# Side-chain swaps in a nanobody designed against acireductone dioxygenase

The target was a bacterial acireductone dioxygenase.

Target sequence: MASVQIFNDEITTDDLPKIRLFLENQGIAFGTFTSNEVVKKLIVERSPSEEARKVMIEQFPSEIARFSQKSGYRADVVCFYPELSHLEFILNKFGSIHYHFEHEFWYFIDGAARFGFCGKEGTKFEVTVNAGEFLQVPEGIWQWFSLTPEKVMKAIRFFYTDHLVQPRMPVIL

Starting nanobody, numbered sequentially rather than by an antibody scheme: QVQLVESGGGLVQAGGSLRLSCAASGSIDLFLLMGWYRQAPGKQRELVAAIYDNGRLTYADSVKGRFTLSRDNAKNTVYLQMNSLKPEDTAVYYCNVFIYARYWGQGTQVTVSS

This is the structural model for those sequences.
Amino acid sequence: MASVQIFNDEITTDDLPKIRLFLENQGIAFGTFTSNEVVKKLIVERSPSEEARKVMIEQFPSEIARFSQKSGYRADVVCFYPELSHLEFILNKFGSIHYHFEHEFWYFIDGAARFGFCGKEGTKFEVTVNAGEFLQVPEGIWQWFSLTPEKVMKAIRFFYTDHLVQPRMPVIL
Amino acid sequence: QVQLVESGGGLVQAGGSLRLSCAASGSIDLFLLMGWYRQAPGKQRELVAAIYDNGRLTYADSVKGRFTLSRDNAKNTVYLQMNSLKPEDTAVYYCNVFIYARYWGQGTQVTVSS
């Protein structure tokens, strides 16, 4: 089950209507969906094969149609698990504060992840998302990524290439 | 839209008591936090007391044991009972509600004479 922590006010909530209302005010779409059985059957302990990844992505025709209207569209299956080679290096890359010039859509299929944000009026918050949940992250919001202690996360991601900005100087959060 | 109406401020002698009320109009069913901040002249606004949606309470160190925050279960109203008031408690007291963003009342003046 998803949760939100708002650091500025020491607020924590796992109430889905409150999470949705807060995130929507920040420009972040959040929701849950009925499990896709095709995707579910293709989940493996580590990384799905390239063919399995392609089949998983194909289960999202609305997202494909929406994202494919612009050049640079990409879709992939992001996989983290404790035994993954070079996990710490990969997490440092994903964990760096950044923003995108275009929106992204994340559909979580296994495990959990944490997305930190610095949003409107300097509000700093973190969303913990689980399998069966989605996030749509807008362009221009500062964000960073981390894992829960279990270090298991698999997600289908729709995004655009070459649209990432990182700060040239440290960002104080 | 949420509107907050404070009442109960005024002039009181040191050692006295006041009870502040904040009534919320509009939908606050999804609130995350309700409480009171205060601002004395030349100072930054500071938290006094807050109640979270899960019932957790927090108080500034300077008011612990003297102030009690409570919420009326039947109304969208929070109360701040202020006892053993000191001159340094003199400030404008603001009601605050966090839903998806912060909402503020207009403020009520509390003045504690020595």
């Amino acid at each position: 089950m998803a949760s939100v922590q708002i650091f500025n006010d020491e607020i924590t909530t796992d109430d889905l209507p409150k999470i949705r209302l807060f995130l929507e005010n920040q420009g972040i779409a959040f929701g849950t969906f009925t499990s896709n059985e095709v995707v579910k059957k293709l989940i493996v302990e580590r990384s799905p094969s390239e063919e399995a990844r392609k089949v998983m992505i194909e289960q999202f025709p609305s997202e494909i149609a929406r994202f494919s209207q612009k050049s640079g569209y990409r879709a992939d299956v992001v996989c983290f698990y404790p035994e993954l080679s070079h996990l710490e290096f990969i997490l440092n890359k994903f964990g760096s504060i950044h923003y995108h010039f275009e929106h992204e859509f994340w559909y979580f299929i296994d495990g959990a992840a944490r997305f930190g944000f610095c949003g409107k009026e300097g509000t700093k918050f973190e969303v913990t998302v689980n399998a069966g949940e989605f996030l749509q992250v807008p362009e221009g919001i500062w964000q960073w990524f981390s894992l829960t202690p279990e270090k298991v996360m698999k997600a289908i991601r729709f995004f655009y290439t070459d649209h990432l900005v990182q700060p040239r100087m440290p960002v104080i959060l | 839209q949420v509107q907050l109406v404070e009442s109960g401020g005024g002039l009181v002698q040191a050692g006295g008591s006041l009870r502040l009320s904040c009534a919320a109009s509009g939908s606050i069913d999804l609130f995350l936090l309700m409480g009171w901040y205060r601002q004395a002249p030349g100072k930054q606004r500071e938290l006094v007391a807050a109640i979270y949606d899960n019932g957790r309470l927090t108080y500034a160190d300077s008011v612990k044991g003297r102030f009690t925050l409570s919420r009326d279960n039947a109304k969208n109203t929070v109360y701040l009972q202020m006892n053993s008031l000191k001159p340094e408690d003199t400030a404008v007291y603001y009601c605050n509600v966090f839903i998806y963003a912060r909402y503020w009342g207009q403020g009520t003046q509390v003045t504690v004479s020595s």

All structures and binding effects described here were predicted by computation, and none was measured in an experiment.

## Step 1: L33I

The L33I swap in CDR1 was predicted to impair binding relative to the starting design. Leucine and isoleucine both rested against the target's Ile11, but a backbone hydrogen bond between the binder's Tyr100 and the target's Asn25 disappeared. Branching closer to the backbone may have shifted the fit, although the contacts did not establish a cause. Leu33 was retained.

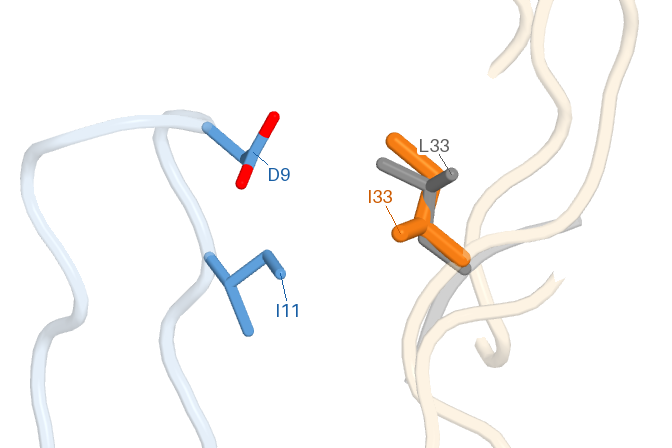
Close-up of L33I near target Asp9 and Ile11, with the old side chain in gray, the new one in orange and target residues in blue. In every panel, a dashed line is a polar contact in that particular model; the text goes by what most predictions agree on, which may be fewer bonds.

## Step 2: T58K

For T58K in CDR2, the predicted effect was positive. Thr58 had made no lasting contact with the target, whereas lysine lay along the target's Glu10 and formed a salt bridge with it. The longer, positively charged side chain probably helped by reaching an acidic group that threonine could not. This variant became the best design so far.

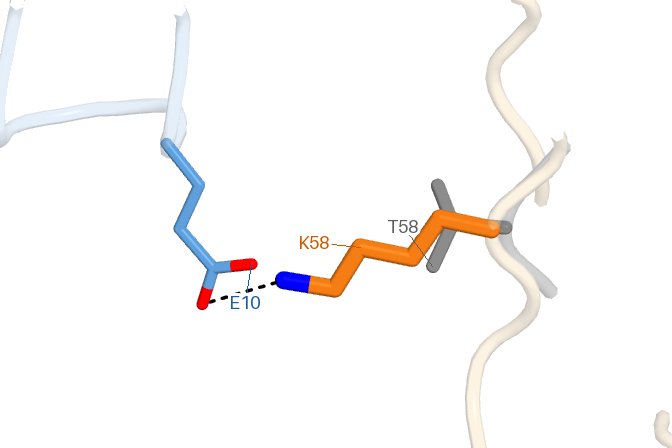
The T58K swap beside target Glu10.

## Step 3: L32V

Introducing L32V into CDR1 was expected to reduce affinity sharply. Leu32 had touched the target's Ile11, Thr13 and Lys18, spanning strand and helix, while the shorter valine reached only Ile11. The binder's Leu30 also lost contact with target Leu21, and its Tyr52 with target Glu10 and Ile11. A new salt bridge from binder Arg56 to target Glu10 apparently could not offset the looser packing, and the swap was dropped.

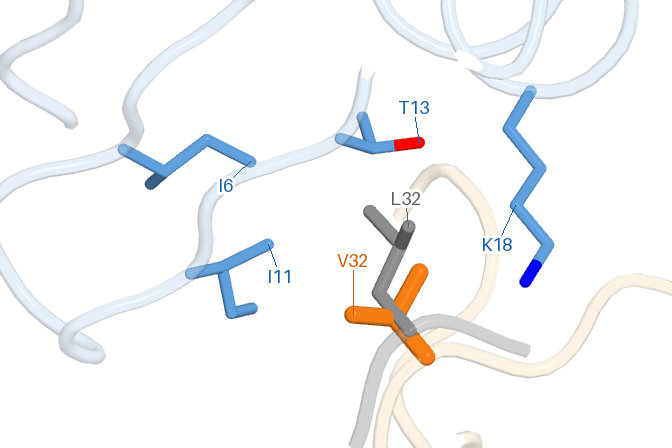
L32V among target Ile6, Ile11, Thr13 and Lys18.

## Step 4: D53Y

The CDR2 swap D53Y was predicted to destabilize the complex. Asp53 had formed a salt bridge with the target's Lys18. Tyrosine instead leaned against target Thr13 and Lys18 and made hydrogen bonds to Thr13 and the backbone of Thr12. The charge pair seemed to be worth more than these added neutral contacts, and Asp53 stayed.

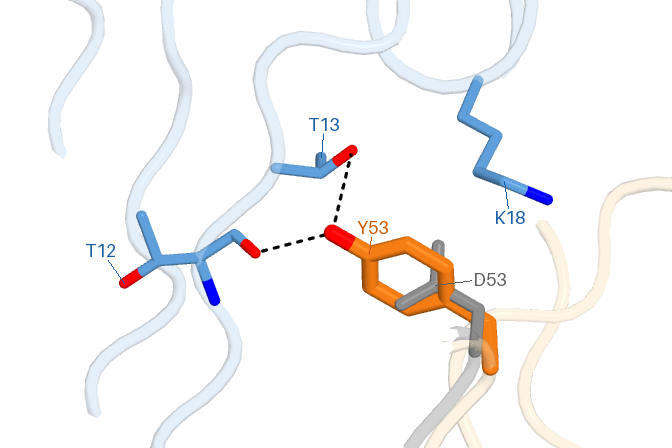
D53Y with target Thr12, Thr13 and Lys18.

## Step 5: Y52R

Y52R, also in CDR2, had a strongly negative predicted effect. Tyr52 had hydrogen-bonded to the backbone of target Asp9 while lying against Glu10 and Ile11. Arginine traded these contacts for a salt bridge with target Glu10 and a hydrogen bond to its backbone, and the binder's Arg56 lost its own bond to that backbone. Lost ring packing, perhaps with competition between the arginines, was a plausible cause. The swap was discarded.

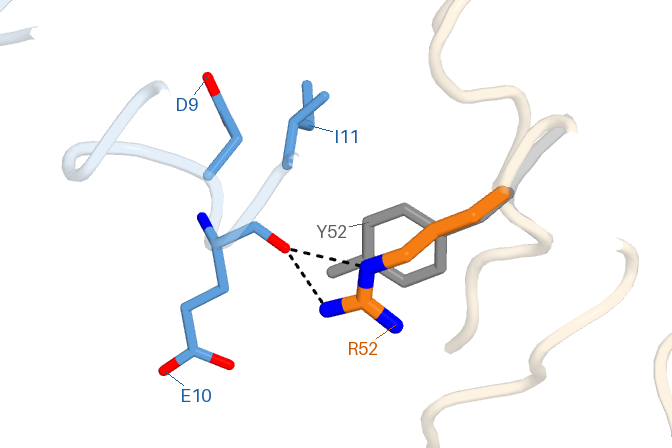
Y52R next to target Asp9, Glu10 and Ile11.

## Step 6: Y52H

At the same position, Y52H was expected to reduce affinity. Histidine preserved contact with the target's Ile11, but neither the packing against Glu10 nor the bond to the Asp9 backbone. Although the binder's Leu33 gained contact with target Asp9, the smaller, more polar ring probably covered this surface less well. Tyr52 remained in place.

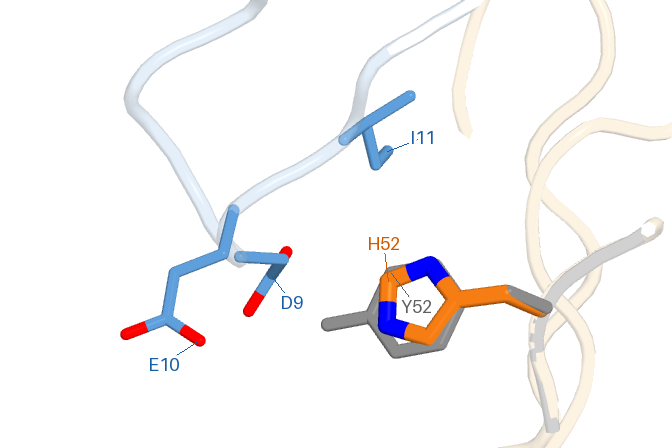
Y52H with target Asp9, Glu10 and Ile11.

## Step 7: L33M/R102K

Together, L33M in CDR1 and R102K in CDR3 were predicted to improve binding. Met33 touched the target's Ile11 as leucine had, and Lys102 preserved the salt bridge that arginine had made with target Asp9. Flexible methionine may have settled more comfortably, but the unchanged partners did not explain the gain, and neither swap could be credited alone. Both joined T58K in the best design so far.

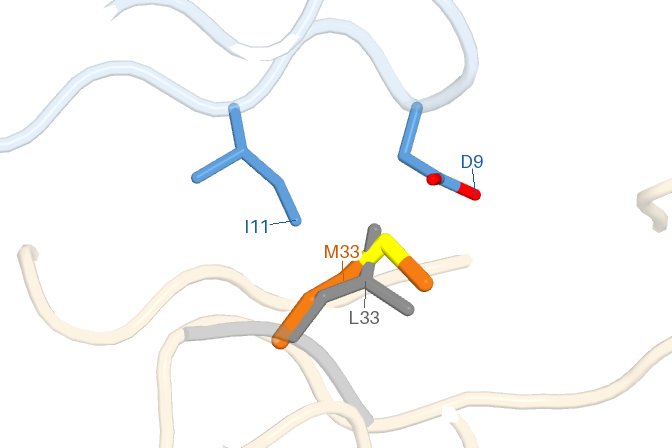
The L33M swap near target Asp9 and Ile11.

## Step 8: I99T/Y100L

The paired CDR3 swaps I99T/Y100L were predicted to destabilize the complex substantially. Ile99 had only grazed the target's Leu21, and threonine made no persistent contact. Tyr100 had covered Leu21, Phe22 and Asn25 on the target's helix; leucine lost Phe22 but gained a backbone hydrogen bond to Asn25. This step alone could not separate the effects of the swaps, and neither was kept.

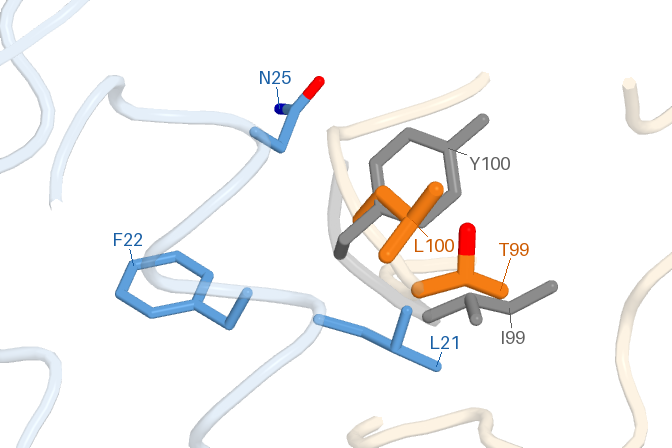
I99T/Y100L with target Leu21, Phe22 and Asn25.

## Step 9: Y100L

On its own, Y100L was expected to reduce affinity greatly, so a large loss did not require I99T. Leucine again touched the target's Leu21 and Asn25 without reaching Phe22. Its branched, wholly nonpolar side chain may have suited this partly polar surface poorly, and the missing contact was not necessarily the cause. Tyr100 was retained.

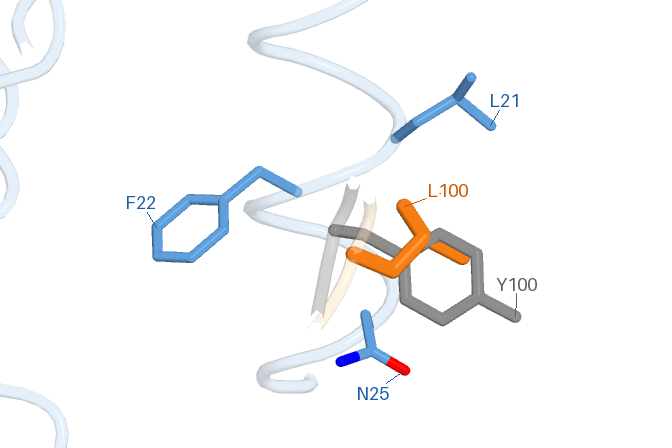
Y100L beside target Leu21, Phe22 and Asn25.

## Step 10: F31W

The CDR1 swap F31W was expected to enhance affinity. Like phenylalanine, tryptophan engaged the target only through a backbone hydrogen bond to Lys18, but the neighboring binder residue Leu30 gained contact with target Pro17. The benefit may therefore have been indirect, with the larger ring adjusting how the loop sat. Trp31 was added to the best design so far.

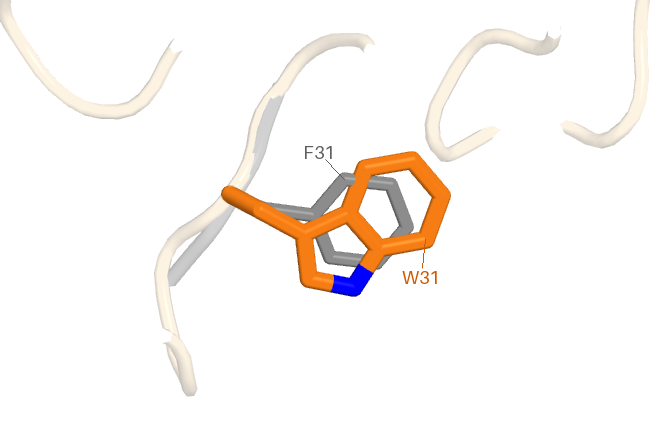
Close-up of F31W, with no target residue near enough to be drawn.

## Step 11: I99R

With I99R in CDR3, the predicted effect was negative. Arginine lay more fully against the target's Leu21 than isoleucine had, but a salt bridge from binder Arg56 to target Glu10, by then present in the best design so far, was lost. Placing a charge beside a nonpolar residue may have been costly, though the contacts left the cause uncertain. Ile99 stayed.

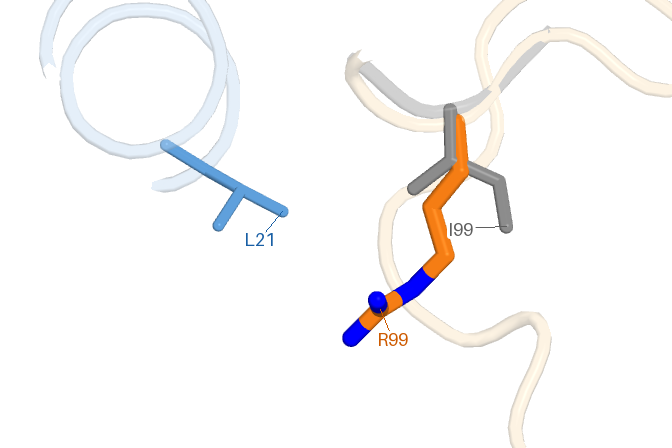
I99R next to target Leu21.

## Step 12: L32F/R56E

Combining L32F in CDR1 with R56E in CDR2 was predicted to impair binding severely. Phe32 kept leucine's partners and added target Phe22, while Glu56 lost arginine's salt bridge to target Glu10 and its hydrogen bond to that residue's backbone. The binder's Tyr100 gained a backbone hydrogen bond to target Asn25, but its Leu30, Met33 and Tyr52 lost packing against target Leu21, Ile11 and Glu10, respectively. Crowding by the ring, repulsion between the glutamates, or both could have been responsible. Neither swap was carried forward.

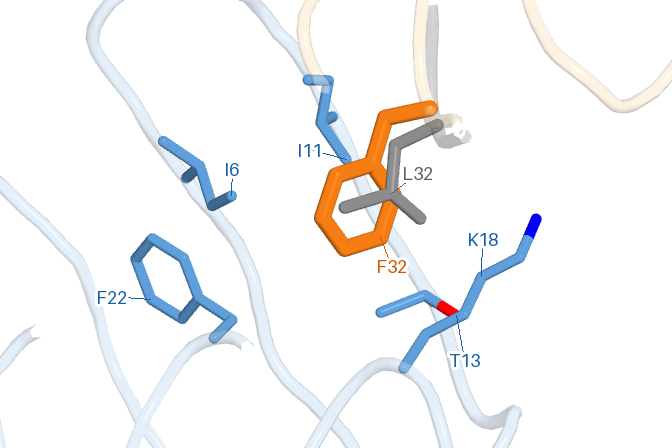
L32F among target Ile6, Ile11, Thr13, Lys18 and Phe22.

## Step 13: Y100Q

Y100Q left predicted affinity essentially unchanged. Glutamine touched the target's Leu21 and Asn25, gained a backbone hydrogen bond to Asn25 and lost Phe22. Leucine had made much the same contacts, so losing Phe22 could not by itself explain that earlier penalty. A long side chain with a polar end, shared by tyrosine and glutamine, may have mattered more. The design kept Tyr100.

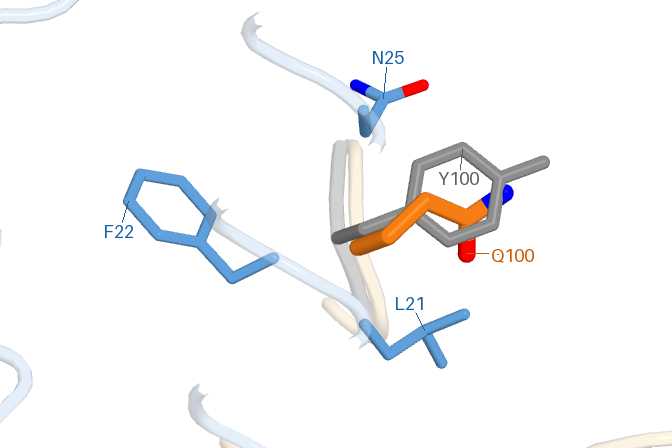
Y100Q with target Leu21, Phe22 and Asn25.

## Step 14: Y52F

The predicted effect of Y52F was neutral. Phenylalanine stayed against the target's Glu10 and Ile11 but, lacking a hydroxyl, lost the hydrogen bond to the Asp9 backbone. The salt bridge from binder Arg56 to target Glu10 also disappeared, without evident cost. Alongside the arginine and histidine results, this suggested that position 52 contributed mainly through its six-membered ring. Tyr52 was retained.

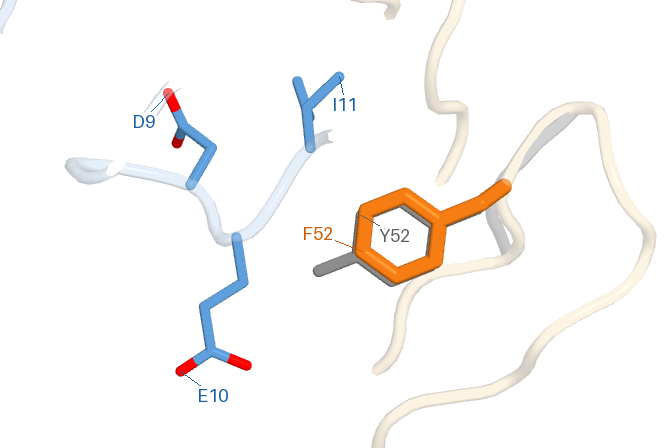
Y52F beside target Asp9, Glu10 and Ile11.

## Step 15: D29E

In CDR1, D29E was predicted neither to improve nor to impair binding appreciably. Both acidic residues only brushed the target's Lys18, so extra length with the same charge probably mattered little at this peripheral position. The swap was not adopted.

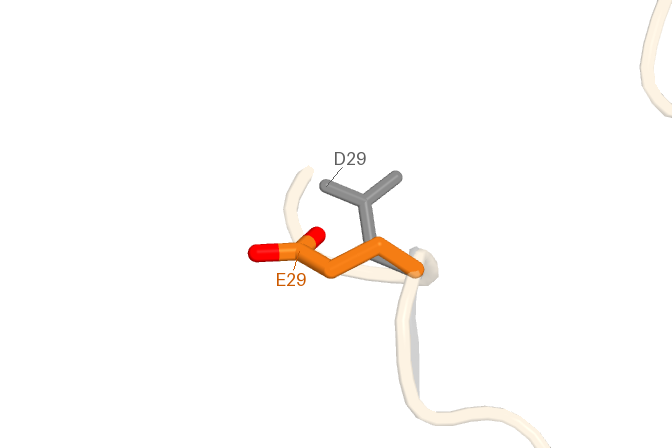
Close-up of D29E, with no target residue close enough to appear.

## The final design and what the target favored

The best design overall carried F31W/L33M/T58K/R102K and was predicted to bind far better than the starting nanobody, with an interface that was modelled confidently.

Final sequence: QVQLVESGGGLVQAGGSLRLSCAASGSIDLWLMMGWYRQAPGKQRELVAAIYDNGRLKYADSVKGRFTLSRDNAKNTVYLQMNSLKPEDTAVYYCNVFIYAKYWGQGTQVTVSS

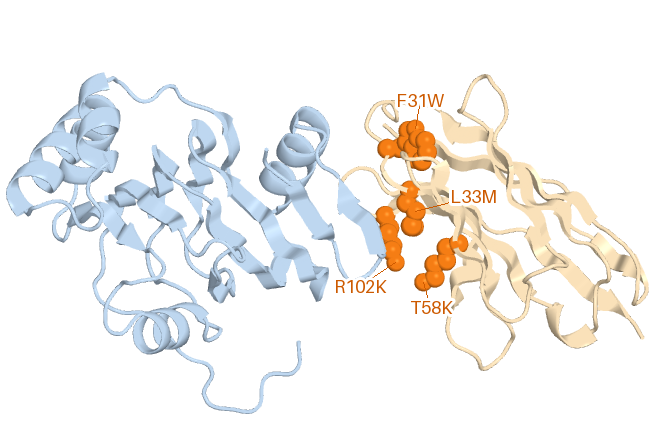
The whole final complex, with the target in pale blue, the binder in pale orange and the side chains changed by F31W/L33M/T58K/R102K as orange spheres.

The predictions favored closely fitted nonpolar packing around the target's Ile11, supplied by the binder's Leu32, Met33, Tyr52 and Phe98, the last of which was never varied. Binder position 32 did best with leucine, and position 52 with tyrosine or phenylalanine. Along the target's helix, the binder's Leu30 provided packing, tryptophan was preferred at 31, and position 100 accepted tyrosine or glutamine.

Around this core, the predictions favored complementary charges: binder Lys58 and Arg56 toward target Glu10, a basic residue at 102 toward target Asp9, and Asp53 toward target Lys18. They argued against valine at binder position 32, isoleucine at 33, arginine or histidine at 52, tyrosine at 53, arginine at 99, leucine at 100 and the L32F/R56E combination. Extra contacts gave no predicted benefit when they came at the expense of the core packing or the charge pair with the target's Lys18.